The target was a MADF domain-containing protein from ants (Formicidae), and the sequence used may represent just one domain of it. The site was a largely helical surface, with hydrophobic side chains set among polar and charged ones.

Target sequence: MFYKEDEDGNLLDDISESKELDKEIISIVRANRFLYNKNEKLYSNTQMKRLAWTTIGENLSKKKTGVEVEHRFAQLRQRFVKERKKVIQSQGRSGAGASHQIYTPQWDLYNDLMFLADTIKHRK

Starting binder, a 115-residue nanobody: EVQLVESGGGLVQAGESLRLSCAASGSTSSIYNMGWYRQPPGKQREGVAAIIFGVFKKYAESVKGRFAISKANAKNTVYLQMNSLRPEDTAVYYCKVEDEDGDYWGQGTQVTVSS

Folding the sequences together gives this model.
């Protein structure tokens, strides 16, 4: 959970715009499996992936370069991997006791990124 | 390999609407662009509308505001809603998909708009 001091609308608008831009990126990547799923034929095609990232950046509601979009998605994926690991680890804690708590992510974008779950390997 | 089946063409009066559809089948998991081209009588084939990387809709200037492209994501089917048709929209309309293996074209469907 983030705490922040409000200034007359500016910071909240920037955060809200950034979150909405992240949702745009996530939605587009979800539609293009080769950008995240190593089992897709195009996953190893560096030229096609670069073209896709560039095309995404040109068509966002706030334009970005392909490098910026790719980097931002990598950050989102990295955070999702960390949050997903916490969920998975909390589910494996079975004991003789009557209760244990399942970790529930508090990150707004966690569910938007659930399409990545099958592509992520966790250490055994 | 991808097979394309187009439908929805025909003869209509100016001002009326038609909806074209194109269903892709076969090895469709690596299709990344789908769209529509047309070839008017005696002219070169020209782009009409496309969905780029599954999400970005692009249109020729001559059809903006009148035509709408859409896609059924789970079915690899693309649609072209053609409203306010004009005689100059008369053409053979072709579905095109861009796939990892190359480009695939439908056989075309005739759209004829009479005044």
């Amino acid at each position: 959970m983030f705490y922040k001091e409000d200034e007359d609308g500016n910071l909240l608008d920037d955060i809200s715009e950034s979150k909405e831009l992240d949702k745009e990126i996530i939605s587009i990547v979800r539609a293009n499996r080769f950008l995240y799923n190593k089992n897709e034929k195009l996953y190893s095609n560096t030229q096609m992936k670069r073209l896709a990232w560039t095309t995404i950046g040109e068509n966002l509601s706030k334009k970005k370069t392909g490098v910026e979009v790719e980097h931002r998605f990598a950050q989102l994926r990295q955070r999702f991997v960390k949050e997903r690991k916490k969920v998975i680890q909390s589910q494996g804690r079975s004991g003789a006791g009557a209760s244990h708590q399942i970790y529930t992510p508090q990150w707004d974008l966690y569910n938007d990124l659930m399409f990545l779950a099958d592509t992520i390997k966790h250490r055994k | 390999e991808v097979q394309l089946v187009e439908s929805g063409g025909g003869l209509v009066q100016a001002g009326e609407s038609l909806r074209l559809s194109c269903a892709a089948s076969g090895s469709t998991s690596s299709i990344y662009n789908m769209g529509w081209y047309r070839q008017p009588p005696g002219k070169q084939r020209e782009g009409v509308a496309a969905i780029i990387f599954g999400v970005f809709k692009k249109y020729a200037e001559s059809v903006k505001g009148r035509f709408a492209i859409s896609k059924a994501n789970a079915k690899n089917t693309v649609y072209l809603q053609m409203n306010s048709l004009r005689p100059e929209d008369t053409a053979v309309y072709y579905c095109k998909v861009e796939d990892e293996d190359g480009d695939y074209w439908g056989q075309g469907t005739q759209v004829t708009v009479s005044s």

Numbering runs sequentially along each chain, without an antibody scheme. In the starting complex, the binder's CDR2 lay against target residues Ile28, Asn32 and Phe34 and the helical stretch from Met48 to Asn59. CDR1 reached the target's Met48, and CDR3 its Lys41 and Leu42. All structures and effects described here are predictions from a structural model, plausible but untested by experiment.

## Candidate 1: Phe56→Tyr

Phe56→Tyr in CDR2 was predicted to impair binding relative to the starting design. The phenylalanine had rested against target Ile28, Thr55, Ile56 and Asn59, whereas the tyrosine variant could not be placed reliably. The added hydroxyl may have been hard to accommodate on that partly hydrophobic patch.

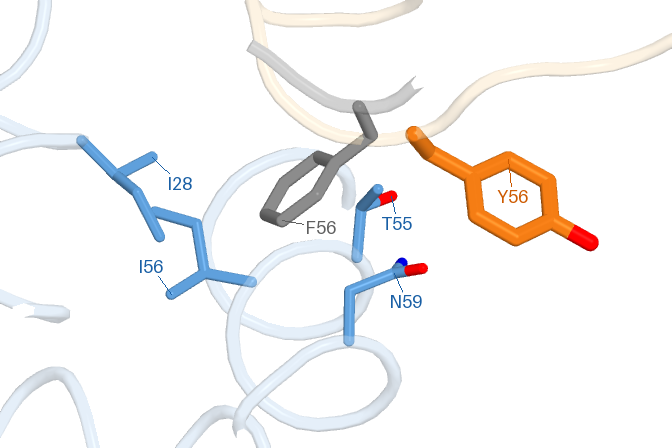
Phe56→Tyr, with the old side chain in gray, the new one in orange, and target Ile28, Thr55, Ile56 and Asn59 in blue. The close-ups each come from a single predicted structure, whose polar contacts are dashed; the text counts only contacts that most of the models share.

## Candidate 2: Asp101→Gln

In CDR3, Asp101→Gln left predicted binding essentially unchanged. Both side chains only grazed target Lys41, so the charge apparently contributed little in this background. The starting design remained the current lead.

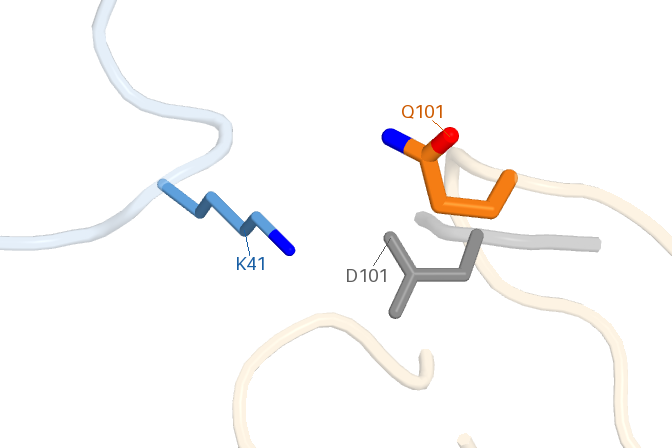
Asp101→Gln beside target Lys41.

## Candidate 3: Gly54→Gln

The predicted effect of Gly54→Gln in CDR2 was strongly positive. Glycine had made no consistent contact, while glutamine settled against target Ala31. A small, exposed alanine leaves room for a partner's side chain, and covering it probably extended the interface. This candidate became the current lead.

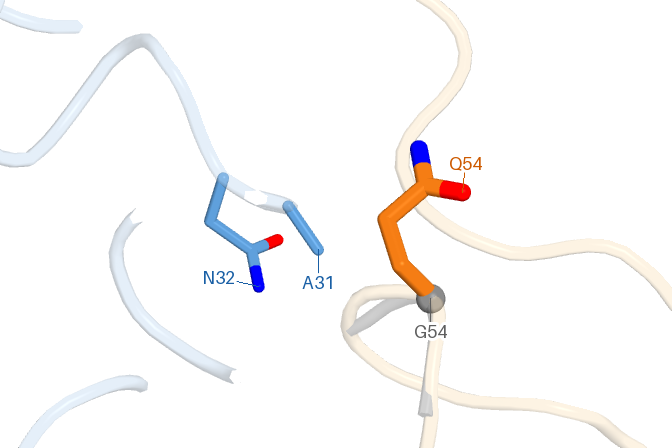
Gly54→Gln with target Ala31 and Asn32.

## Candidate 4: Tyr32→Phe and Val55→Gly

Together, Tyr32→Phe in CDR1 and Val55→Gly in CDR2 were predicted to impair binding severely. Tyr32 had leaned on target Leu42 and Met48, and Val55 on target Ile28, but the variant had no dependable binding mode. The missing hydroxyl, the lost valine contact or a looser loop could each have contributed, and their effects could not be separated.

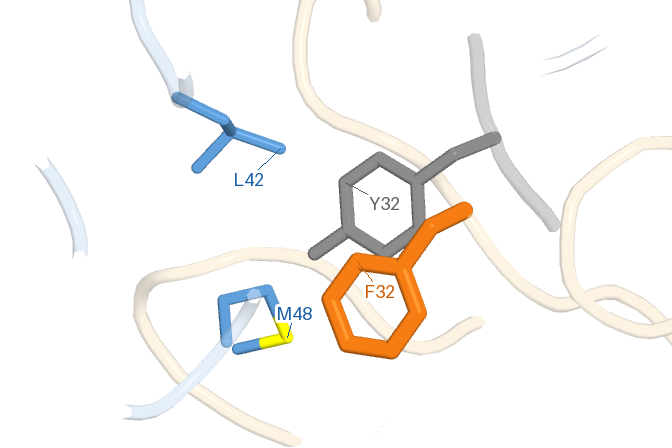
Tyr32→Phe with target Leu42 and Met48.

## Candidate 5: Gln54→Pro and Lys58→Glu

Pairing Gln54→Pro with Lys58→Glu, both in CDR2, had a strongly negative predicted effect. In the current lead, Gln54 covered target Ala31 and Lys58 hydrogen-bonded to target Asn59. With a backbone restricted and a charge reversed at once, no convincing complex emerged, and this candidate alone could not assign the blame.

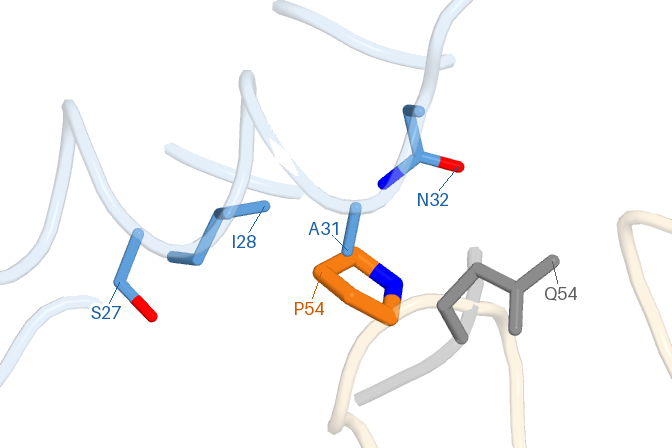
Gln54→Pro laid onto the earlier design's pose, near target Ser27, Ile28, Ala31 and Asn32.

## Candidate 6: Gln54→Pro

On its own, Gln54→Pro was also predicted to impair binding severely. The glutamine that had met target Ala31 was gone, and the binder's placement was again uncertain. Since both glycine and glutamine were compatible with the complex, proline's rigid ring or lack of a backbone NH probably disturbed the loop. It was sufficient to account for the previous result.

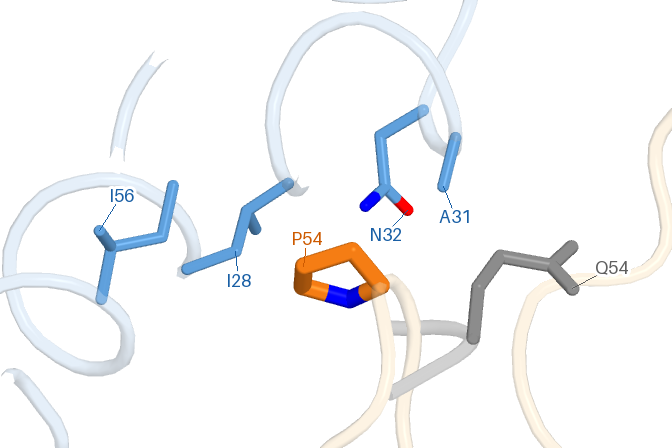
Gln54→Pro superimposed on the earlier design's pose, with target Ile28, Ala31, Asn32 and Ile56.

## Candidate 7: Ser29→Asp

The predicted effect of Ser29→Asp in CDR1 was neutral. Serine had no regular partner, and aspartate merely brushed target Glu40, as might be expected at the rim of an interface. The current lead kept its serine.

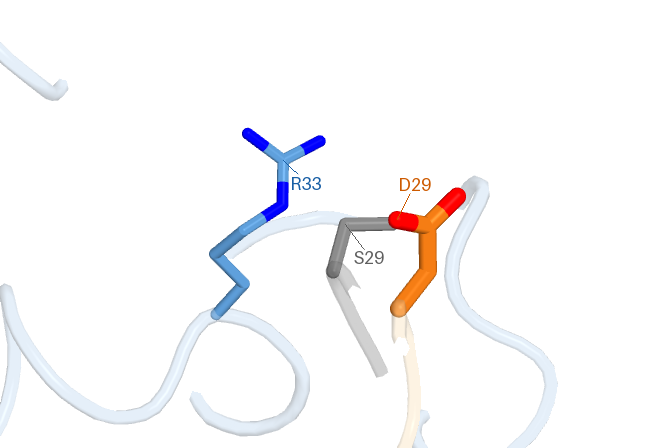
Ser29→Asp near target Arg33.

## Candidate 8: Lys58→Glu

Taken alone, Lys58→Glu was predicted to impair binding, though less than it had in combination with proline. The hydrogen bond to target Asn59 disappeared, and glutamate found nothing in its place. Lysine's longer reach and ability to donate a hydrogen bond likely suited that amide better.

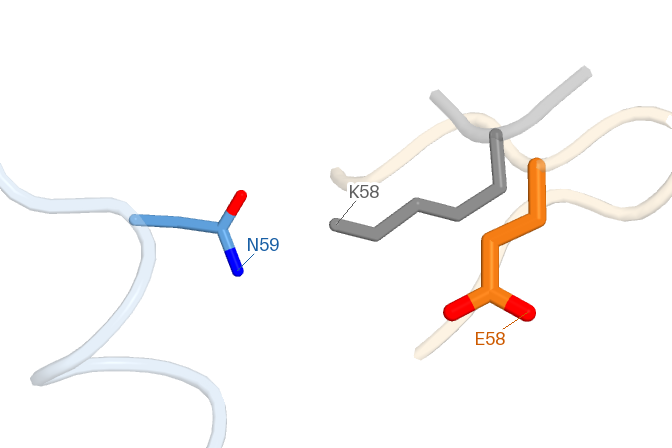
Lys58→Glu beside target Asn59.

## Candidate 9: Phe53→Met

Phe53→Met in CDR2 had a large negative effect on predicted binding. The ring had nestled among target Asn32, Phe34, Met48, Leu51, Ala52 and Thr55. Methionine preserved the backbone hydrogen bond to Asn32 but lost Phe34, Met48 and Leu51. The binder also shifted, separating its Phe56 from target Thr55 and breaking a salt bridge that its Asp101 made with target Lys41 in the current lead. A slender, flexible chain seemed unable to replace a broad ring.

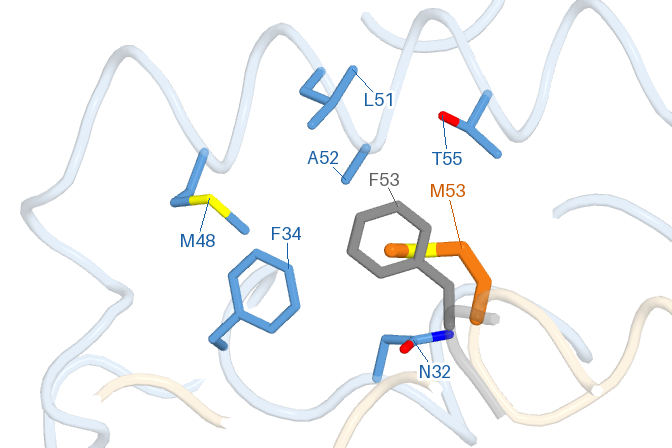
Phe53→Met among target Asn32, Phe34, Met48, Leu51, Ala52 and Thr55.

## Candidate 10: Phe56→Leu

Phe56→Leu was predicted to impair binding greatly. Leucine gave up the ring's contacts with target Ile28 and Ile56 and only skimmed Thr55 and Asn59. Hydrophobic character alone was apparently insufficient here, and leucine's branched shape may have taken up space without fitting the surface.

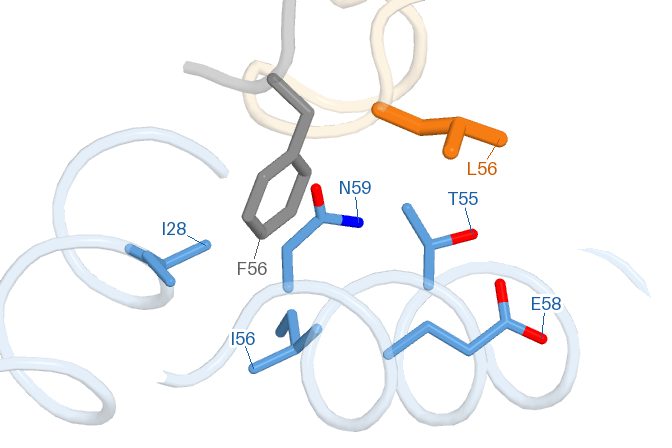
Phe56→Leu with target Ile28, Thr55, Ile56, Glu58 and Asn59.

## Candidate 11: Phe53→Val

For Phe53→Val, the predicted effect was strongly negative. No trustworthy arrangement of the complex was found, so there were no new contacts to inspect. Valine was probably too short to span the hydrophobic pocket that phenylalanine had filled between target Phe34, Met48 and Leu51.

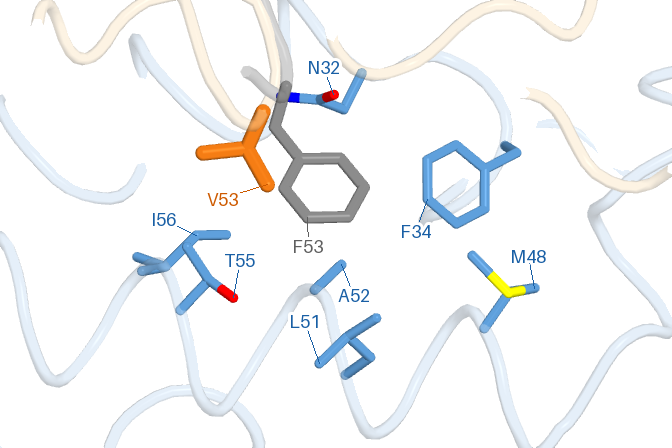
Phe53→Val with target residues including Phe34, Met48, Leu51 and Ala52.

## Candidate 12: Ser30→Gly

Ser30→Gly in CDR1 was predicted to improve binding. Neither residue touched the target consistently, so contacts did not explain the gain. Glycine may have allowed the loop a more favorable backbone conformation. Gly30 joined Gln54 in the current lead.

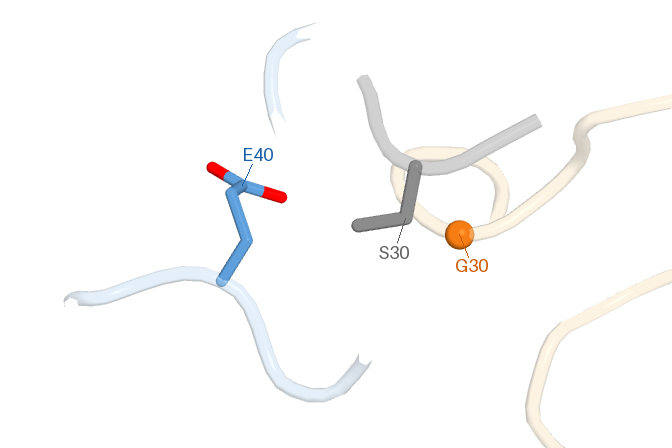
Ser30→Gly with target Glu40.

## Candidate 13: Glu100→Leu

In CDR3, Glu100→Leu had a sharply negative predicted effect. Both residues lay against target Lys41 and Leu42, so the loss was not evident from their neighbors alone. One possibility was that the carboxylate complemented the lysine's positive charge, which leucine could not do.

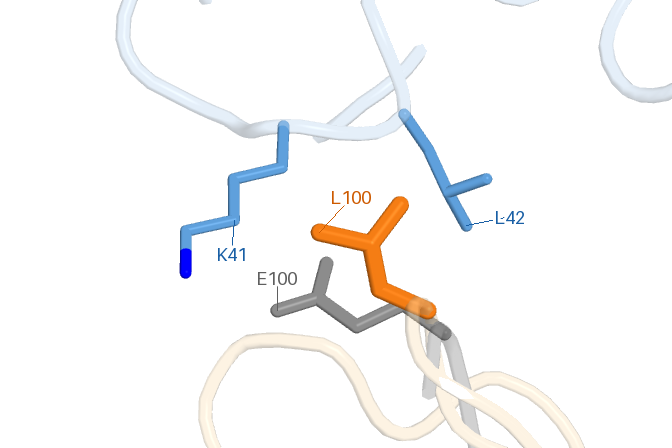
Glu100→Leu beside target Lys41 and Leu42.

## Candidate 14: Phe53→Ile

Phe53→Ile was predicted to impair binding severely. Isoleucine retained the backbone hydrogen bond to target Asn32 and the contacts with Ala52 and Thr55, but Phe34, Met48 and Leu51 were lost and the binder moved. The resemblance to the methionine variant suggested that the pocket needed the size and flatness of an aromatic ring.

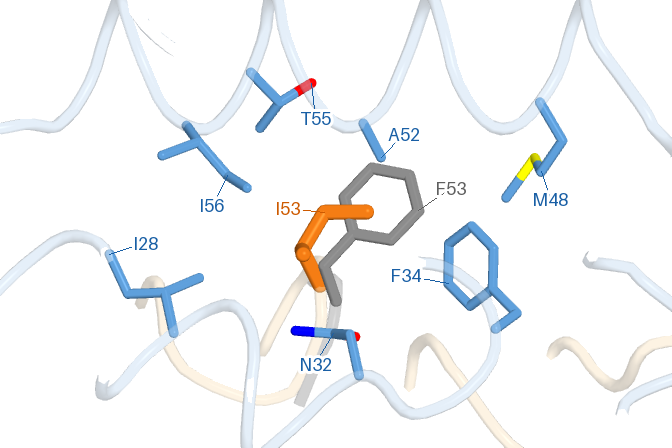
Phe53→Ile with target residues including Asn32, Phe34, Met48, Ala52 and Thr55.

## Candidate 15: Ser29→Asp and Phe56→Ala

Combining Ser29→Asp with Phe56→Ala had a positive predicted effect, and both entered the current lead. Asp29 lightly touched target Arg33, where serine had had no stable partner. Ala56 gave up the ring's packing and only grazed target Thr55 and Asn59. Elsewhere, however, the binder's Tyr32 gained contact with target Phe34, its Val55 with Asn59, and its Glu100 with Glu40.

Removing the ring may have let the binder settle more closely at those points, which the bulkier leucine might not have permitted. Asp29 had been neutral earlier, but that was before Gly30 arrived next door, so neither substitution could take sole credit.

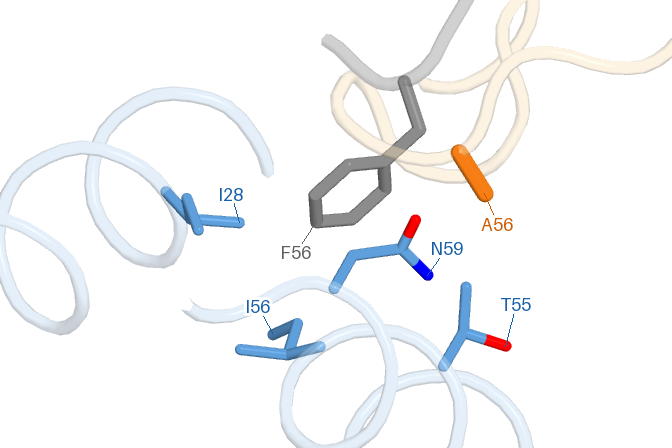
Phe56→Ala with target Ile28, Thr55, Ile56 and Asn59.

## Candidate 16: Ala56→Ile

Ala56→Ile was predicted to impair binding. The larger side chain restored packing against target Ile28, Thr55, Ile56 and Asn59, yet the contacts just gained by the binder's Tyr32, Val55 and Glu100 vanished. This supported the idea that bulk here bought local contact at the expense of the wider fit. Alanine stayed.

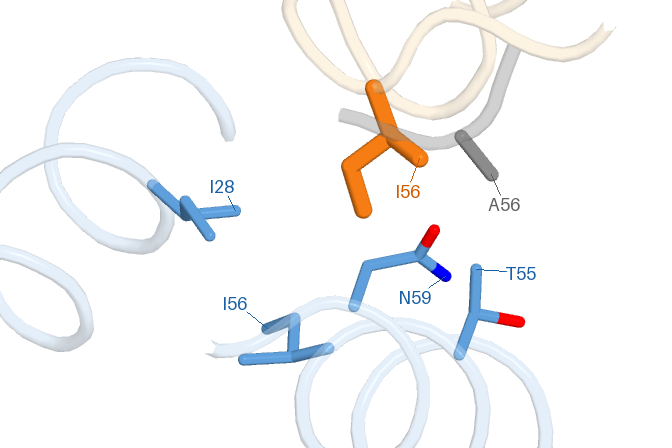
Ala56→Ile with target Ile28, Thr55, Ile56 and Asn59.

## Candidate 17: Glu100→Leu

Repeated on the current lead, Glu100→Leu again had a strongly negative predicted effect. Glutamate had lain along target Glu40, Lys41 and Leu42 and hydrogen-bonded to the Lys41 backbone. Leucine met target Phe34, Glu40 and Leu42 but lacked that bond. The binder's Tyr32 also lost target Phe34, and its Asp101 lost the salt bridge to Lys41. These interactions appeared to outweigh any repulsion between Glu100 and the target's nearby Glu40.

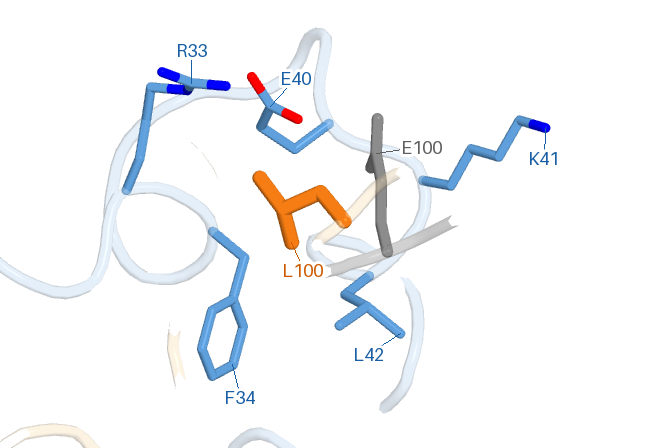
Glu100→Leu among target Arg33, Phe34, Glu40, Lys41 and Leu42.

## The resulting design

Candidate 15 was the best overall, carrying Ser29→Asp, Ser30→Gly, Gly54→Gln and Phe56→Ala. Its predicted binding was far better than that of the starting design, although confidence in the modelled interface was only moderate.

Final sequence: EVQLVESGGGLVQAGESLRLSCAASGSTDGIYNMGWYRQPPGKQREGVAAIIFQVAKKYAESVKGRFAISKANAKNTVYLQMNSLRPEDTAVYYCKVEDEDGDYWGQGTQVTVSS

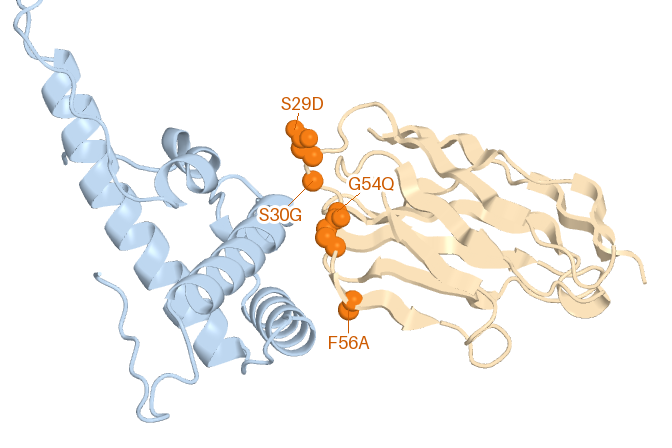
The whole final complex, with the target in pale blue, the binder in pale orange, and side chains that differ from the start as orange spheres.

Against this target, the predictions favored an interface built around the binder's Phe53, with its ring against target Phe34, Met48 and Leu51 and a backbone hydrogen bond to Asn32. Beside it, they favored Gln54 covering target Ala31, while Val55 supplied hydrophobic contact with target Ile28. Lysine was preferred to glutamate at binder position 58. In CDR3, the favored arrangement had Glu100 accepting a backbone hydrogen bond from target Lys41 and Asp101 pairing with that lysine's charge, although glutamine at 101 had been tolerated early on. In CDR1, Tyr32 covered target Phe34, Leu42 and Met48, and glycine was preferred at position 30.

The predictions disfavored aliphatic replacements at binder position 53, proline at 54, leucine at 100, and the joint loss of the Tyr32 hydroxyl and Val55 side chain. At binder position 56, phenylalanine fared better than tyrosine or leucine, but the best predicted fit came with a small alanine, accompanied by Asp29 and Gly30, which seemed to let the rest of the interface close onto the target.